Client: Which surface of the target does this binder cover?

Consultant: A stretch of helices and neighbouring loops, mixing hydrophobic and charged side chains, on DNA polymerase-3 subunit alpha (Gram-positive type) from Bacteroidota.

Client: Here is the target sequence, possibly a single domain: MICFIDFETSGIDVFKDYPIEFGAVLVDDKLNIIKEFHSFINPDRKRKISSAALKIHGLKKDDLVRMPNSKQVITSFFNEMGHDFKLAGWNISFDVVFLRKLAHQNSMMREYNKINYRHLDIQSISYLYNKMNKNLIDNNSLDNMCKIFNLNRKDKHNALDDAKLTFEIYKKIISTI

And here is the starting minibinder, with 66 residues and two helices: SALKKLIKEIDDIYDENHIEVQQIFKKYEDMGDYSIDVLMEDLEVQVIRTSNKVYDAIDRFLEENQ

This is the structural model for those sequences.
Amino acid sequence: MICFIDFETSGIDVFKDYPIEFGAVLVDDKLNIIKEFHSFINPDRKRKISSAALKIHGLKKDDLVRMPNSKQVITSFFNEMGHDFKLAGWNISFDVVFLRKLAHQNSMMREYNKINYRHLDIQSISYLYNKMNKNLIDNNSLDNMCKIFNLNRKDKHNALDDAKLTFEIYKKIISTI
Amino acid sequence: SALKKLIKEIDDIYDENHIEVQQIFKKYEDMGDYSIDVLMEDLEVQVIRTSNKVYDAIDRFLEENQ
């Protein structure tokens, strides 16, 4: 099984930024979606979130303080999704760092360590696909792959929608090889 | 096949990454007192290294199978 994940974050700096939204899609060996997970994450107290990040996600800071905290989110994720899968995503290595951070900060590393440590990076697979098909792409972005496959990406930032689009891109690539 | 060889090479890259990540966690556990931010910085560096190896493997595959 493959679990496609996406985080929306307060910024791109893993060192000082933190996840504010988490989306995941669990897919079986027949490429069927069997479970979905979506949650906003209440930032820990004293953490700041940039006005630019809130605006991009269409959120107010007061909305986030009403959401489940990081411990509730990571606990619900493992309870609902389990751990018998490989992680996949768009530039999966960065999302894995945030998932490890959530697990470590909340004493869930035993559960995390049961996940298959071999990842599936859809960005790198898309890079290979485009080179093999001689597609002219200046950057290897989720938006550009959506354009190539005529997949509609909504303007609204949504972690679950992006996890699903990443899965659809994977499914499109696999069907052509 | 060449594609099976590439898949194996990428699997090996992630197997190596797993070992390196375990060593990073052990380093900070052996210190006994550490900041999560320093740990996450080391993990980020390792993540970038692993990503670069995956793209290098893809580029070698493309060069060899033109």

Consultant: All structures and binding effects here are computed, not measured. Each variant is compared with its parent, the best design up to that point.

Client: Is binding to the target preserved in the D11N variant?

Consultant: Yes, essentially preserved in the prediction, and the parent stays. On the binder's first helix, D11 forms a salt bridge with target R118. Neutral asparagine keeps the packing without the bridge, and binder Y34 also loses its hydrogen bond to target H104. Neither interaction seems essential in this parent.

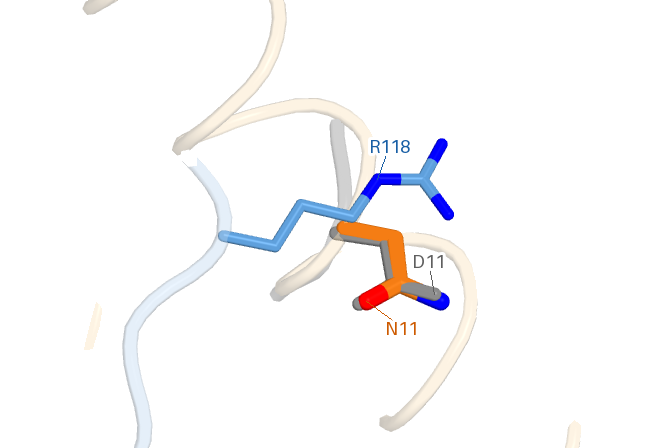
D11N beside target R118, with the old side chain gray, the new one orange and target residues blue. In every panel, a dashed line is a polar contact in that particular model; the text goes by what most predictions agree on, which may be fewer bonds.

Client: What consequence does I48F have for binding?

Consultant: Hardly any is predicted, so it isn't kept. I48, on the binder's second helix, has no stable contact with the target, and phenylalanine only grazes target F94. The ring probably buries too little surface to matter.

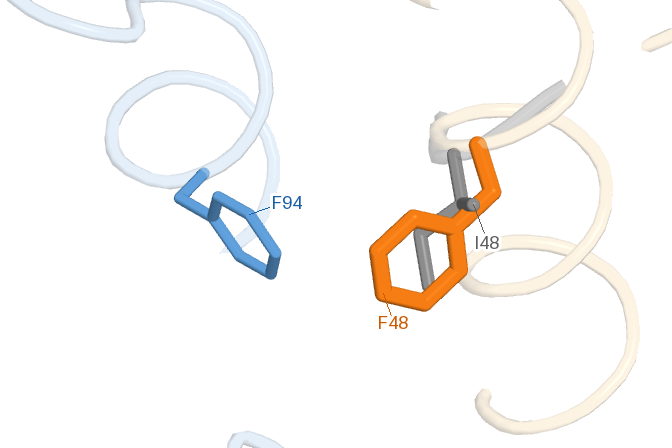
I48F with target F94.

Client: Would you expect Y14A to destabilise the complex?

Consultant: Yes, the complex is likely destabilised, so tyrosine stays. Y14, on the first helix, rests against target R118 and H119. The alanine variant can't be placed reliably on the target, but losing the ring's broad packing surface is a plausible cause.

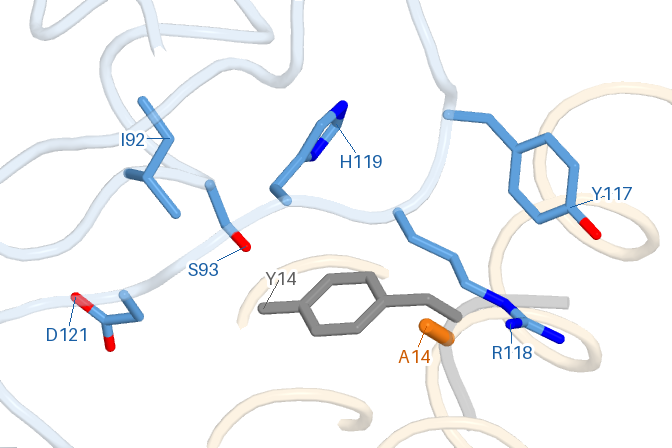
Y14A with target residues including Y117, R118 and H119.

Client: Does E41Q leave binding intact?

Consultant: Yes, and it improves predicted binding, making this the new parent. On the second helix, E41 only brushes target F15, whereas glutamine packs against it. A neutral amide is probably easier to settle beside an aromatic ring than a carboxylate, which prefers water.

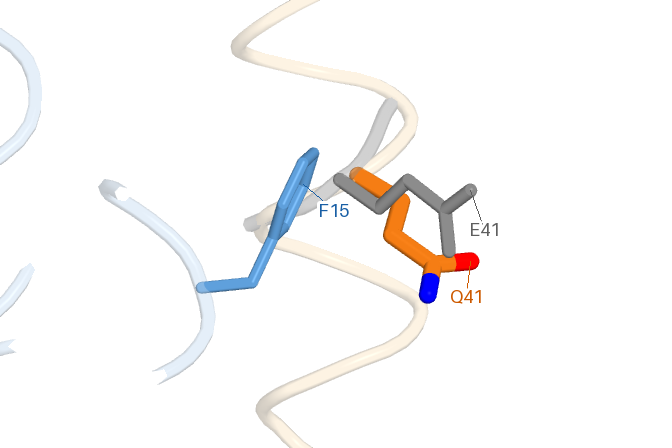
E41Q with target F15.

Client: Does Y14L give better affinity than the parent has?

Consultant: No, far poorer predicted affinity, and it is dropped. The model gives no dependable arrangement showing what replaces tyrosine's contacts with target R118 and H119. Taken with alanine, this suggests the site needs tyrosine's flat ring or its hydroxyl, beyond mere hydrophobicity.

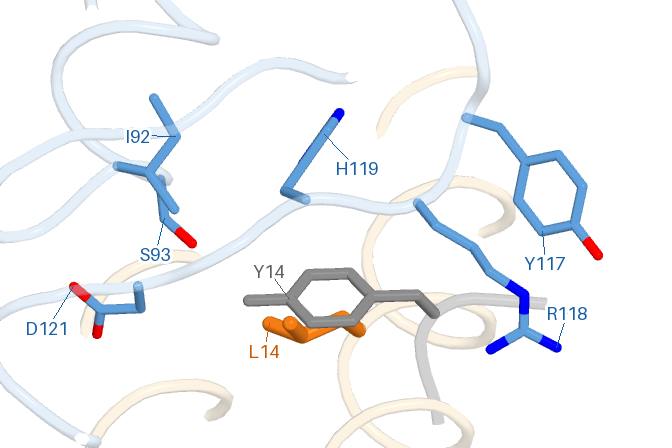
Y14L with target residues including R118 and H119.

Client: Is binding preserved with Y34H?

Consultant: Yes, modelled binding is about the same, and the parent stands. Y34 lies in the loop between the binder's helices and, in this parent, only skims target H104. Histidine makes no lasting contact, so there seems little to lose.

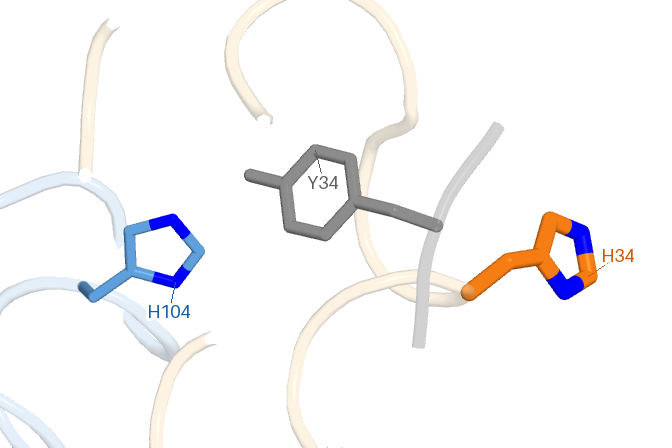
Y34H with target H104.

Client: What does D15F do to binding?

Consultant: Predicted binding becomes much weaker, so aspartate stays. On the first helix, D15 lies against target Y117 and forms a salt bridge with target R118. Phenylalanine cannot pair with that charge and adds bulk. Either could matter, but how this variant sits is uncertain.

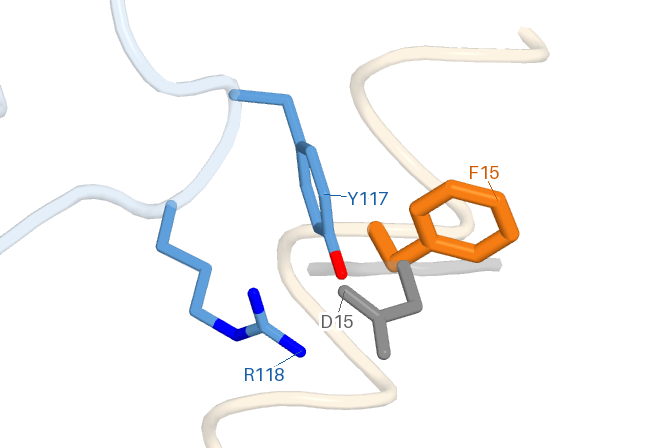
D15F with target Y117 and R118.

Client: Would you expect L43V to destabilise the complex?

Consultant: No, the complex is predicted to be stabilised, and the change is carried forward with E41Q. L43, on the second helix, has no consistent target contact, and valine just reaches target R100. Elsewhere, binder D37 gains a salt bridge with target K101. The smaller side chain may let the helix settle differently, since its own contact explains little.

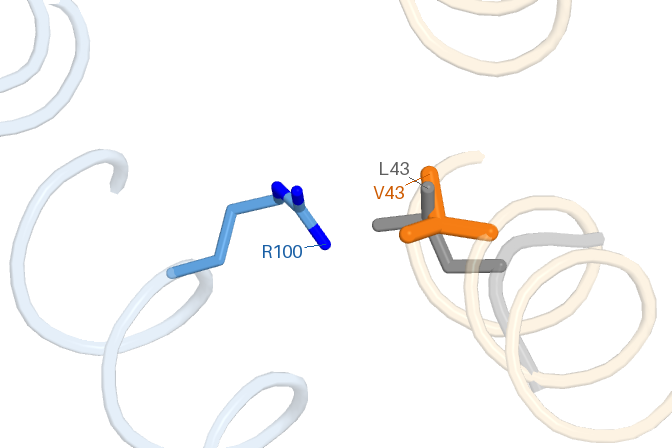
L43V with target R100.

Client: Does D59M leave binding intact?

Consultant: No, it severely impairs computed binding and is discarded. D59, late in the second helix, packs against target Y127 and hydrogen-bonds to it. Methionine is a poor hydrogen-bond partner, which may explain the loss, though the variant has no trustworthy modelled placement.

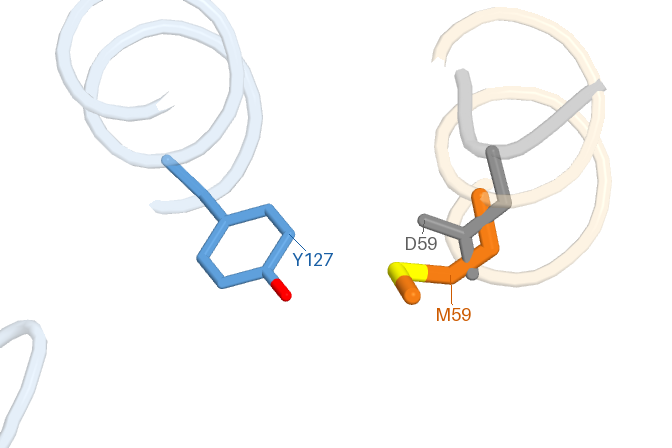
D59M with target Y127.

Client: Does D37W give better affinity than the parent has?

Consultant: No, poorer affinity is expected, so it isn't adopted. Early in the second helix, D37 touches target F15 and pairs with target K101. Tryptophan keeps the first contact but loses the salt bridge, and binder D59 stops packing against target Y127. A large ring apparently cannot make up for the charge.

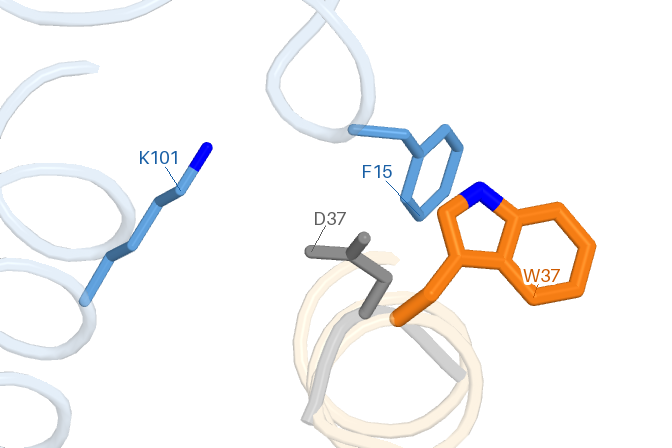
D37W with target F15 and K101.

Client: Is binding preserved in the V47I variant?

Consultant: Yes, essentially preserved in the model, and valine stays. Either side chain, midway along the second helix, sits against target S93 and V97. Binder V21 loses its contact with target R100, but the extra carbon seems tolerated overall.

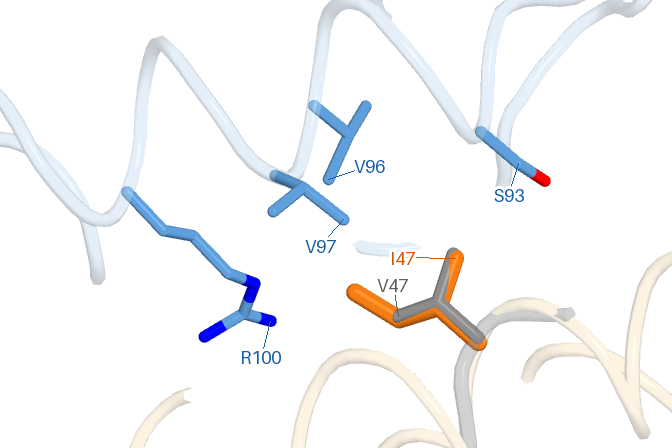
V47I with target S93, V96, V97 and R100.

Client: What consequence does D15L have?

Consultant: Binding is predicted to become far weaker, and the parent is retained. Leucine still packs against target Y117, but the salt bridge to target R118 is gone. With phenylalanine also faring badly, the negative charge looks like the important feature.

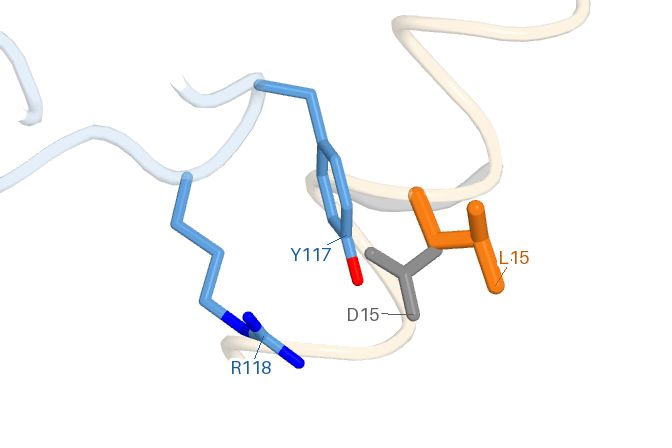
D15L with target Y117 and R118.

Client: Would you expect D37L to destabilise the complex?

Consultant: Yes, that is the prediction, so D37 remains. Like tryptophan, leucine keeps the contact with target F15 and gives up the bridge to target K101. Binder Y55 also loses a hydrogen bond to the backbone of target S124. Two differently shaped replacements point to the missing charge as the likely cause.

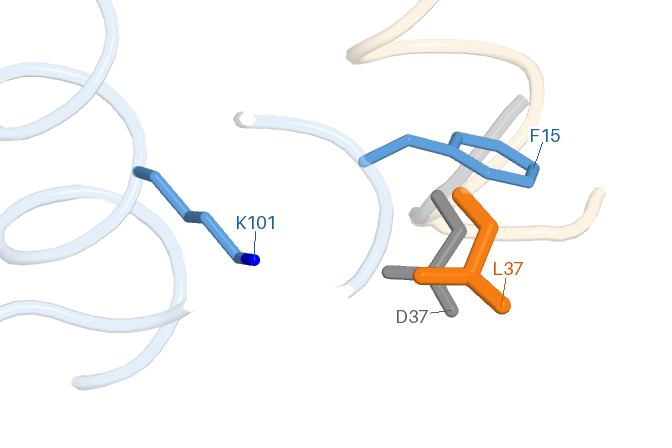
D37L with target F15 and K101.

Client: Does E44Q leave binding intact?

Consultant: Yes, and it greatly improves predicted binding, so this becomes the parent. On the second helix, E44 packs against target V14 and V97. Glutamine keeps both contacts and adds hydrogen bonds to the backbone of target I12 and V14. Its amide can donate hydrogen bonds as well as accept them, which probably suits this loop better than a carboxylate does. Binder M40 also gains contact with target V14, while binder V21 loses contact with target R100.

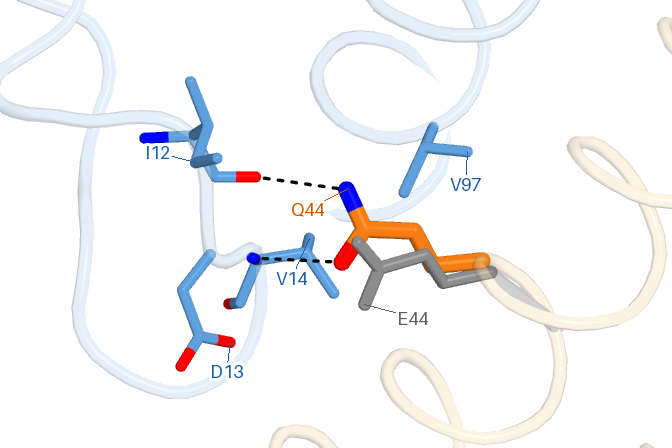
E44Q with target I12, D13, V14 and V97.

Client: Does Y34H, made on this parent, give better affinity?

Consultant: No, poorer computed affinity, so tyrosine is kept. Here the binder's loop residue Y34 both packs against target H104 and hydrogen-bonds to it. Histidine holds neither interaction, although binder L39 gains contact with that target residue. The same change was neutral earlier, probably because tyrosine was then contributing less.

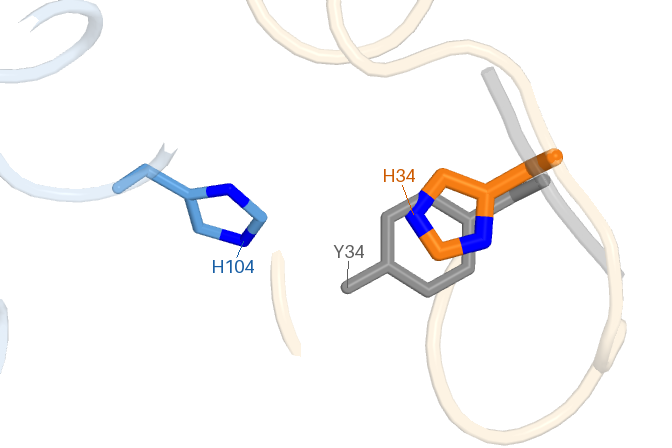
Y34H with target H104.

Client: Is binding preserved with I58M?

Consultant: Yes, predicted binding is about equal, and the parent stays. I58, on the second helix, lies against target S124, Y127 and L128. Methionine keeps two of these and loses Y127, while binder F61 picks up target M132. The loss and gain may offset each other.

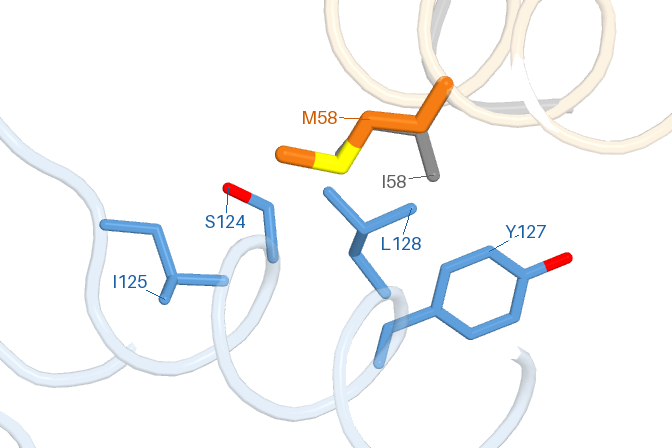
I58M with target S124, I125, Y127 and L128.

Client: Which design is best overall?

Consultant: The one carrying E41Q, L43V and E44Q. It is predicted to bind far better than the start, and its interface is modelled with confidence. Its sequence is: SALKKLIKEIDDIYDENHIEVQQIFKKYEDMGDYSIDVLMQDVQVQVIRTSNKVYDAIDRFLEENQ

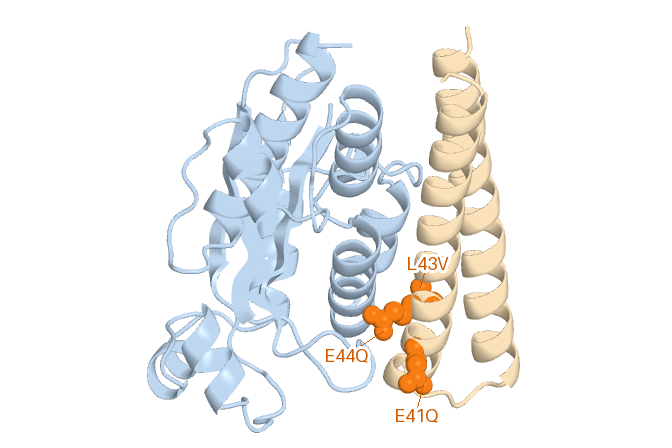
The final complex, with the target pale blue, the binder pale orange and the side chains changed by E41Q, L43V and E44Q as orange spheres.

Client: So what does this target want from a binder?

Consultant: The predictions favor neutral amides facing the target loop from I12 to F15: binder Q44 to hydrogen-bond with its backbone, and Q41 to pack against its phenylalanine. They favor aspartates at binder positions 15, 37 and 59, which meet target R118, K101 and Y127 respectively. Tyrosine is preferred at binder position 14, against target R118 and H119, and at position 34 when it engages target H104. Valine is favored over leucine at 43, perhaps indirectly.

Binder positions 47 and 58 supply hydrophobic packing and each tolerates a similar side chain, while D11N and I48F make little difference. What the predictions argue against is replacing the ring at 14 with a small or aliphatic side chain, or trading the aspartates at 15, 37 and 59 for hydrophobic residues, even where a target aromatic ring lies close by.